# Tuning a minibinder against a GspH domain protein

The target is a General secretion pathway GspH domain-containing protein from Candidatus Zambryskibacteria, possibly just one domain of it.

Target sequence: MAVVVSNQTKYTDGLALSTLADEISLTISQAQAYGAGVRETAPGSLKFDAAYGLSFTTSSNKTYIYFADQDGDKIYDVGESLSQIEISRGNYISNICAVLPGNVSECGIGQVDISFTRPKTEPIFAFSASWPTAIGAKIILMSPAGDDRSVTVYSSGQITVQ

Starting binder, 63 residues: NPELERLAAEAERLYDELFPLFNRVIRLMRSGGDPGEIERLKREWKRQKAEFEAALRAYEAAQ

Here is the predicted structure of the unmutated complex.
């Protein structure tokens, strides 16, 4: 009984980590689509400064932030959870990396914001340290058992899970 | 411009449909929903995302 419960718990924890990586990947891709399609709020509006994106930190490593345009009604059902999204089942953000040319990862970064603005699908990266040559951002997720998965967003707009 | 208005309306419709579908996928993933249903909805979301992006490109090309 205990062995069977232990094996199922470990299997469930592994599935939870993969699900988390998929969730984050989908959320970035949704922000990308909405960032590209942000509408002017009025005909002839002089300014259209809406953005969609995500914020990740290692100091608050069991949450991440989805931030969205103030065009509010379409985000309300996710709005309060969109500003801060909980990571459950003991998984956490273990590292944040800048991806450099040559596919070199420089890790130990405390925070990255990944945002999308009209009309591009290409992200804007804001790292807590300066990485002007970065071609991507990588979020490393870890389970309590020490398994890891990563989500990488490239400056091209491509989003991958490993 | 009536053509531009039609293209904008199509892009807007697809924009409006995409977020509820995304929310449905996320809610199923978080609640431990049926994996087959999650995959089906993810595929539908991806299809609608591509359709929206194409509609947006068509609108922008007509401006």
């Amino acid at each position: 009984m205990a062995v069977v419960v232990s094996n199922q718990t470990k299997y469930t924890d592994g599935l939870a980590l993969s699900t988390l990586a998929d969730e984050i990947s989908l959320t970035i891709s949704q922000a990308q689509a909405y960032g590209a399609g942000v509408r002017e709020t009025a005909p002839g509006s002089l300014k259209f400064d809406a953005a969609y994106g995500l914020s990740f930190t290692t100091s608050s490593n069991k949450t991440y932030i989805y931030f969205a345009d103030q065009d509010g009604d379409k985000i309300y059902d996710v709005g309060e959870s969109l500003s801060q999204i909980e990571i459950s089942r003991g998984n956490y953000i273990s590292n944040i990396c800048a991806v450099l040319p040559g596919n070199v990862s420089e890790c130990g970064i405390g925070q990255v914001d990944i945002s999308f603005t009209r009309p591009k699908t290409e992200p804007i990266f804001a790292f807590s340290a300066s990485w002007p040559t970065a071609i991507g951002a990588k979020i490393i997720l870890m389970s309590p058992a020490g398994d890891d998965r990563s989500v990488t967003v490239y400056s091209s707009g491509q989003i991958t899970v490993q | 411009n009536p053509e531009l208005e039609r293209l904008a309306a199509e892009a807007e419709r697809l924009y409006d449909e995409l977020f509820p579908l995304f929310n449905r996928v996320i809610r199923l993933m978080r609640s431990g929903g049926d994996p087959g249903e999650i995959e089906r909805l993810k595929r539908e979301w991806k299809r609608q995302k591509a359709e929206f992006e194409a509609a947006l490109r068509a609108y922008e090309a007509a401006q």

The site follows a target helix from L15 to A36, continues into the G37–R39 loop, and borders a second loop at R118–T121. Two binder helices lie against it. All structures and binding effects here are computed estimates, still awaiting experimental confirmation.

Swaps always refer to the binder, and each round is compared with the baseline, the best design so far.

## Round 1: R30H + F52Y

Predicted affinity falls with R30H + F52Y. Histidine hydrogen-bonds to target E23 but loses arginine's salt bridge there and its bond to the target E86 backbone. Tyrosine only grazes target A33, where phenylalanine packed. Either loss could be responsible, and the starting design stays.

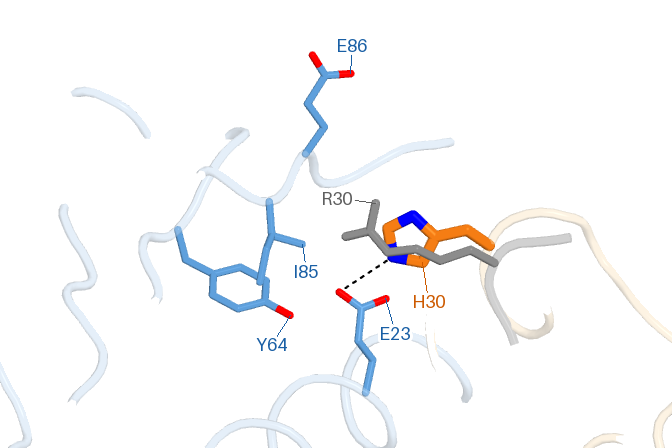
R30H beside target E23, Y64, I85 and E86, with the old side chain gray, the new orange and target residues blue. Throughout, dashed lines are the polar contacts of just the one model drawn; the description keeps to bonds found in a majority of the models.

## Round 2: F22S

F22S is predicted to bind far worse, and no reliable pose emerges. The ring lay across target L26, T27 and Q30, a surface that small, polar serine probably cannot cover.

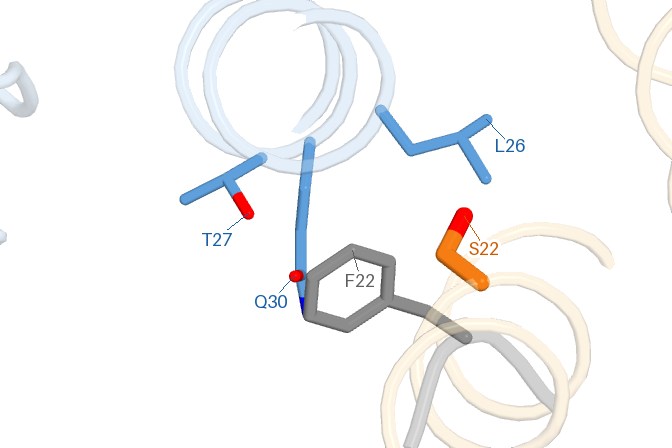
F22S with target L26, T27 and Q30.

## Round 3: Y15L + V25T

Predicted binding is greatly improved by Y15L + V25T, and both enter the baseline. Leucine gives up tyrosine's hydrogen bonds to target Y34 and Y52 and packs against target A33 and Y34. Threonine rests on target L26, which valine only brushed. The pose shifts, bringing binder I26 onto that leucine too. Closer seating may explain the gain, though neither swap is isolated.

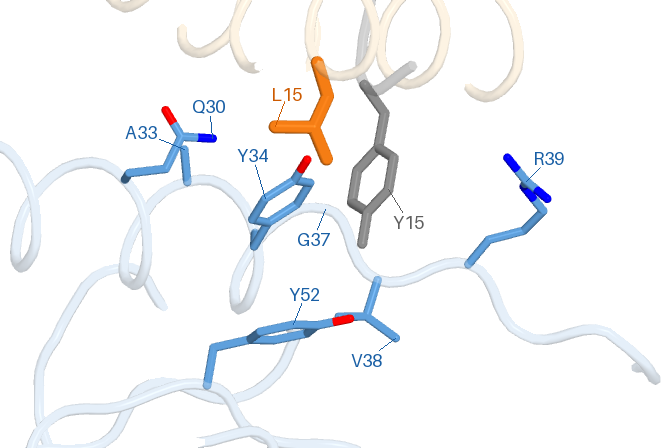
Y15L with target residues including A33, Y34 and Y52.

## Round 4: F22L + M29R

F22L + M29R scores far below the baseline, without a dependable pose. Leucine replaces the central ring, while arginine displaces a methionine lying along target T19, D22 and E23. A positive charge looks suited to those acids, but lost packing may outweigh it.

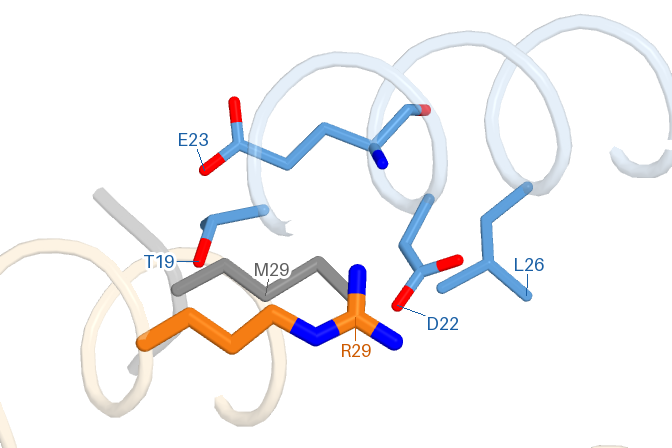
M29R with target T19, D22, E23 and L26.

## Round 5: F22Y + P35Y + W45L

With F22Y + P35Y + W45L, predicted binding is essentially unchanged, so the baseline stands. In a shifted pose, Y22 hydrogen-bonds to target S29 and packs on S29 and Q30. L45 retains only target L26 from tryptophan's footprint, and Y35, like proline, hardly reaches target L15. Gains and losses may cancel.

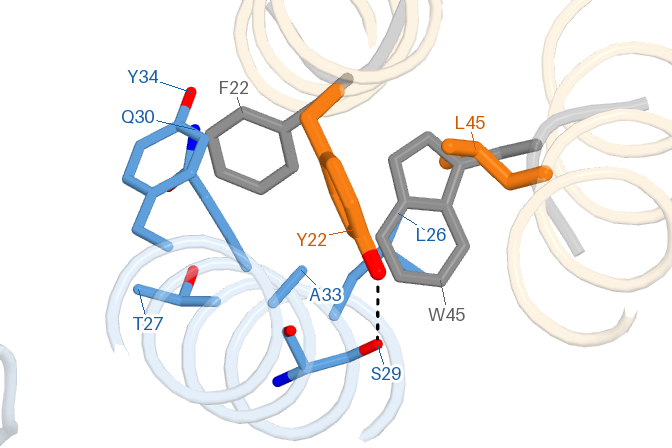
F22Y and W45L with target residues including L26, S29 and Q30.

## Round 6: D16N + F19M + F22L

Predicted affinity falls sharply for D16N + F19M + F22L. N16 loses a marginal contact with target R39, M19 adds target Q30 to Y34, and L22 keeps target L26 and Q30 but misses T27. The pose also moves. Losing the ring is a plausible cause, though not the only candidate.

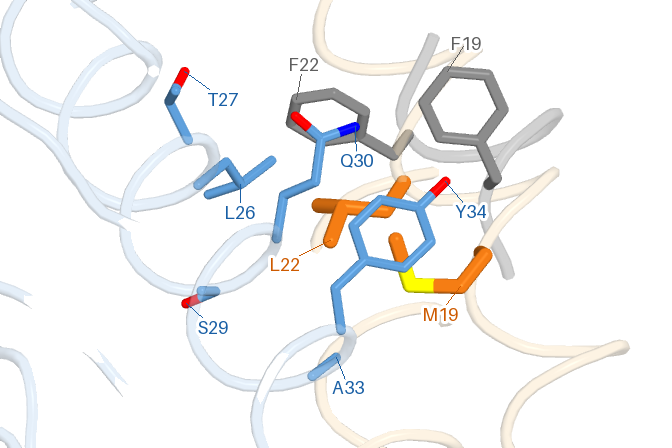
F22L and F19M with target residues including L26, T27, Q30 and Y34.

## Round 7: E12D + K49L + L56F

E12D + K49L + L56F is predicted to bind worse. The shorter aspartate loses the salt bridge to target R39, and L49 gives up lysine's packing on target S29 and hydrogen bond to Q32. F56 extends from target A36 to V38, apparently too little to compensate.

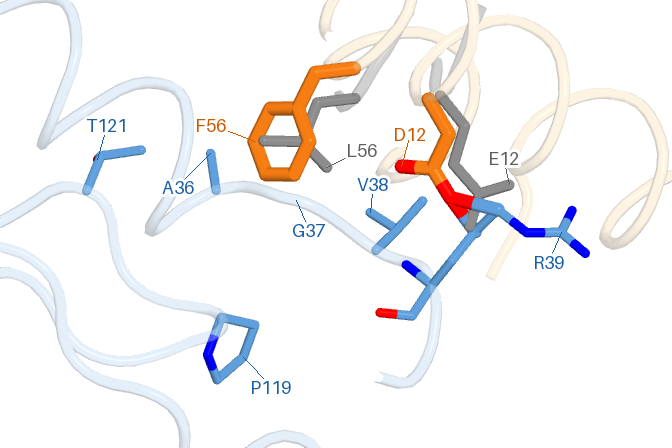
L56F and E12D with target residues including A36, V38 and R39.

## Round 8: L18F + G32A + Q63K

Predicted binding is heavily reduced by L18F + G32A + Q63K. F18 packs on target Q30 and A33, which leucine only skimmed, while A32 and K63 make glancing contacts. These contacts do not explain the drop.

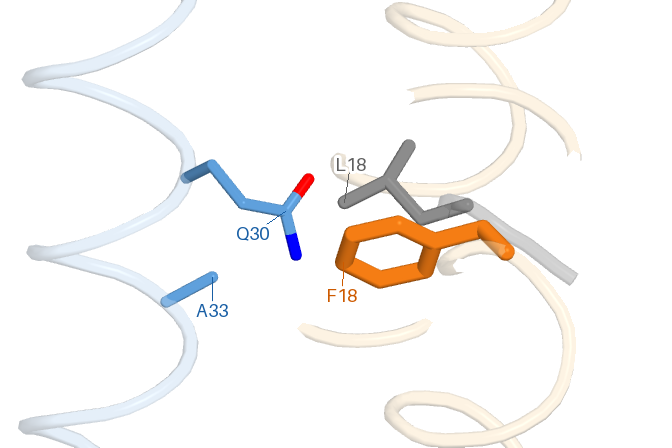
L18F with target Q30 and A33.

## Round 9: L18A + F22D + K49A

L18A + F22D + K49A scores far below the baseline and yields no trustworthy pose. The alanines trim L18 and remove lysine's reach to target S29 and Q32. Aspartate puts a charge where the ring covered target L26, which is probably costly.

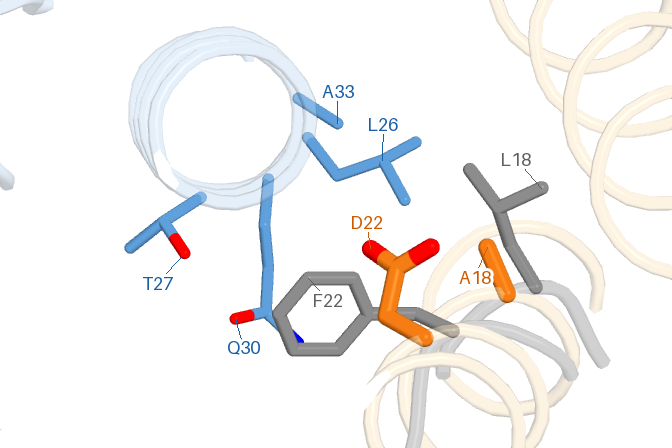
F22D and L18A with target L26, T27, Q30 and A33.

## Round 10: M29S

M29S alone makes predicted affinity fall steeply. Serine hydrogen-bonds to target E23 but no longer reaches T19 or D22, and binder R30 stops packing on E23. A new hydrogen bond seems a poor trade for methionine's long nonpolar surface.

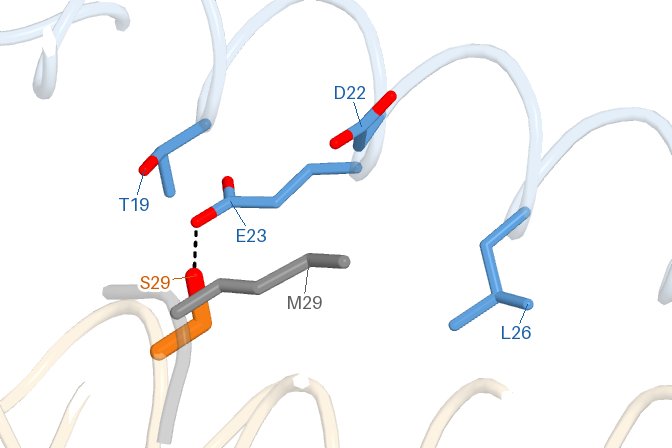
M29S with target T19, D22, E23 and L26.

## Round 11: L18Y + K42E

L18Y + K42E is predicted to bind much worse, with no convincing pose. Glutamate turns the salt bridge with target D22 into likely repulsion. Tyrosine also adds bulk where leucine had little target contact, so the blame may be shared.

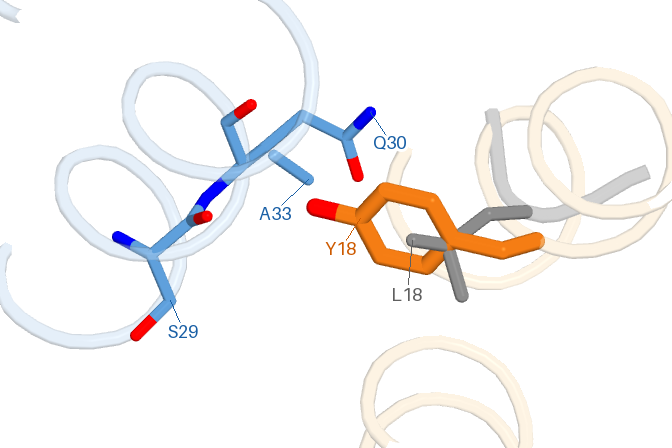
L18Y laid onto the earlier design's pose, with target S29, Q30 and A33.

## Round 12: F19N

Predicted affinity rises with F19N, which joins the baseline. Asparagine packs on target Y34 just as phenylalanine did, so the contacts leave the gain unexplained. A smaller amide may simply suit the polar groups nearby.

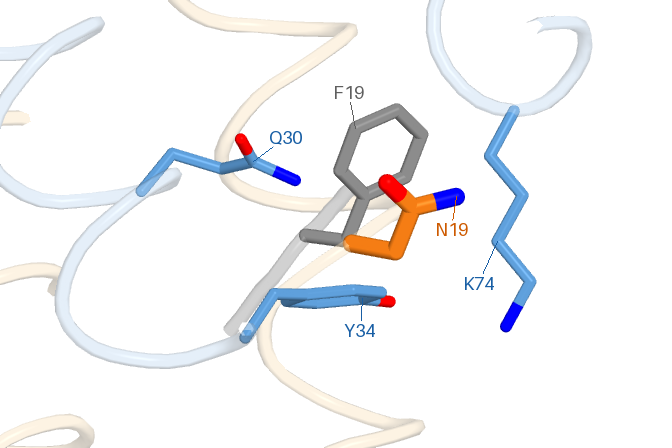
F19N with target Q30, Y34 and K74.

## Round 13: E12D + F22D + L56M

E12D + F22D + L56M scores well below the new baseline, a large loss. D12 gains packing on target R39, and M56 adds target V38. Binder D22, however, holds only target Q30, abandoning L26 and T27. That fits the other large drops seen without a ring here.

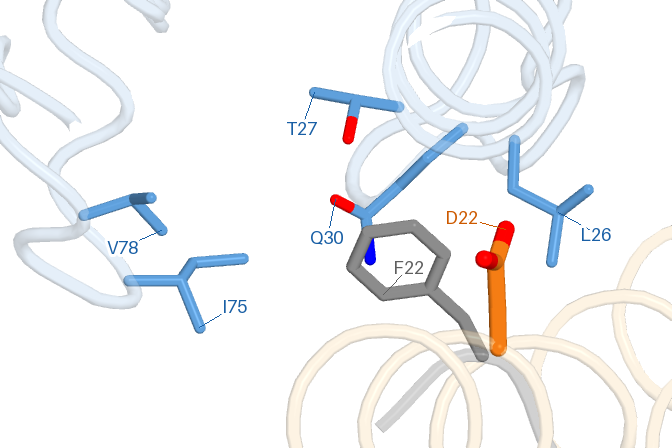
F22D with target residues including L26, T27 and Q30.

## Round 14: W45Y + E53F + L56W

Predicted binding is improved by W45Y + E53F + L56W, and all three carry forward. Y45 still packs on target L26 and S29, but hydrogen-bonds to Q30 instead of S29. F53 covers target Q32, A33, A36 and T121, where glutamate made little contact. W56 keeps target A36, adds P119 and T121, and hydrogen-bonds to the A36–G37 backbone.

The larger rings plausibly help by reaching the second target loop. Binder N19 also gains a hydrogen bond to target Q30, and binder E5 a salt bridge to target R39, replacing that of D16.

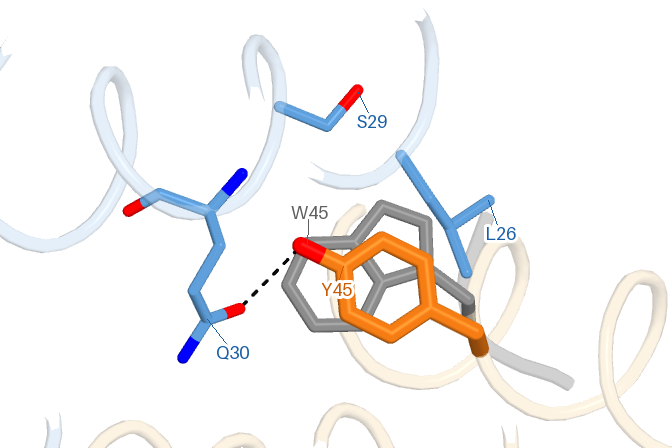
W45Y with target L26, S29 and Q30.

## Round 15: L18V + F52D

Predicted affinity falls a long way with L18V + F52D. V18 stays marginal, while D52 loses the ring's packing on target A33, a methyl group with little to offer a charge. Binder W56 also slips off target A36 and P119, suggesting that F52 supports its neighbor.

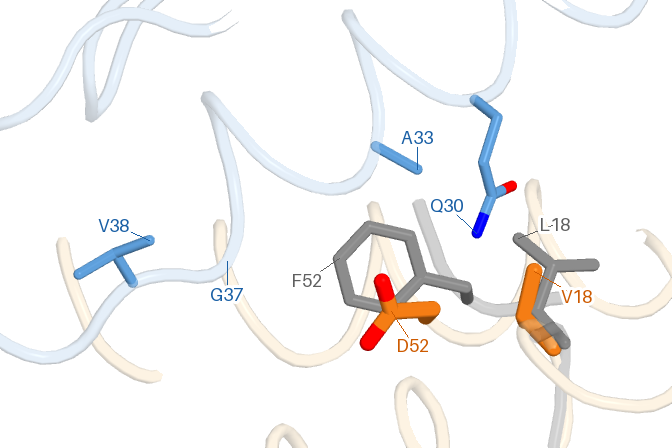
F52D and L18V with target Q30, A33, G37 and V38.

## Round 16: A8F + F52I + Y59M

A8F + F52I + Y59M is predicted to bind worse. F8 spreads beyond target R39 to V38 and E40, but I52 and M59 lose their hold on target A33 and V38, respectively. Binder E5 loses its salt bridge too. Being nonpolar may not be enough to replace these rings.

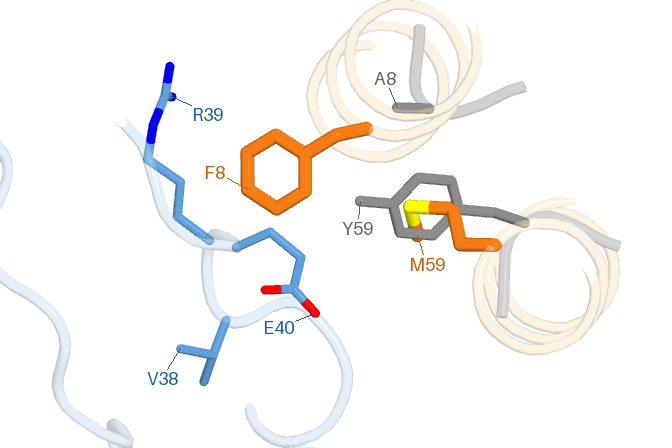
A8F and Y59M with target V38, R39 and E40.

## Round 17: K42Y + Y45M

Predicted binding is drastically reduced by K42Y + Y45M, and the pose becomes uncertain. Tyrosine cannot reproduce lysine's salt bridge to target D22, and methionine lacks the hydroxyl for hydrogen bonding to target Q30. Both losses may contribute.

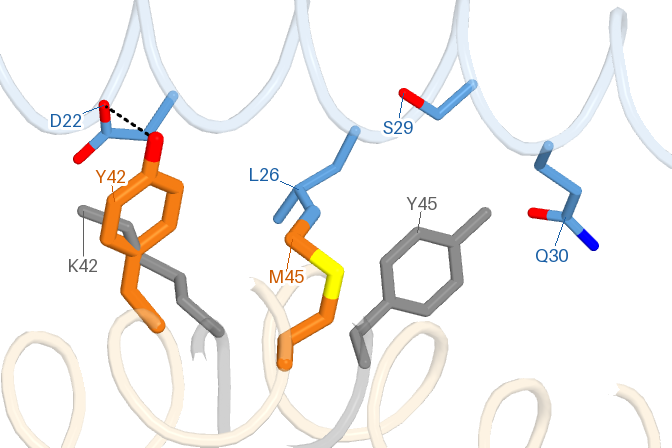
Y45M and K42Y with target D22, L26, S29 and Q30.

## What this target wants from a binder

The best design comes from round 14 and carries Y15L + F19N + V25T + W45Y + E53F + L56W. It is predicted to bind far better than the start, with a confidently modelled interface.

Final binder: NPELERLAAEAERLLDELNPLFNRTIRLMRSGGDPGEIERLKREYKRQKAEFFAAWRAYEAAQ

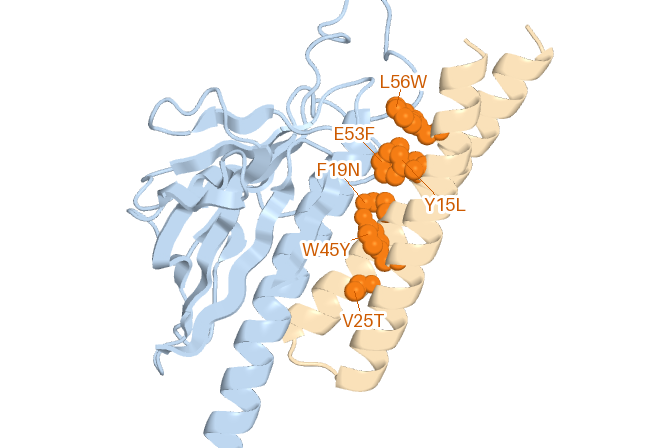
The final complex, with the target pale blue, the binder pale orange and side chains that differ from the start as orange spheres.

The predictions favor an aromatic ring at binder position 22 over target L26, T27 and Q30, and methionine at 29 along target T19, D22 and E23. Single swaps support both, as they do asparagine over phenylalanine at 19.

Evidence elsewhere comes from combined swaps. It favors binder L15 against target A33 and Y34, T25 on target L26, and Y45 bonding to target Q30. Binder F52, F53, W56 and Y59 supply rings across target A33–V38 and the P119–T121 loop. Around these, long charged side chains suit their partners: binder R30 with target E23, K42 with target D22, E12 with target R39, and K49 with target S29 and Q32.

The predictions argue against small or acidic residues at binder position 22, shortening M29, removing the positive charge at 42 or replacing F52. Every variant that changes L18 also scores far lower, though always alongside other swaps, so keeping it is the cautious choice.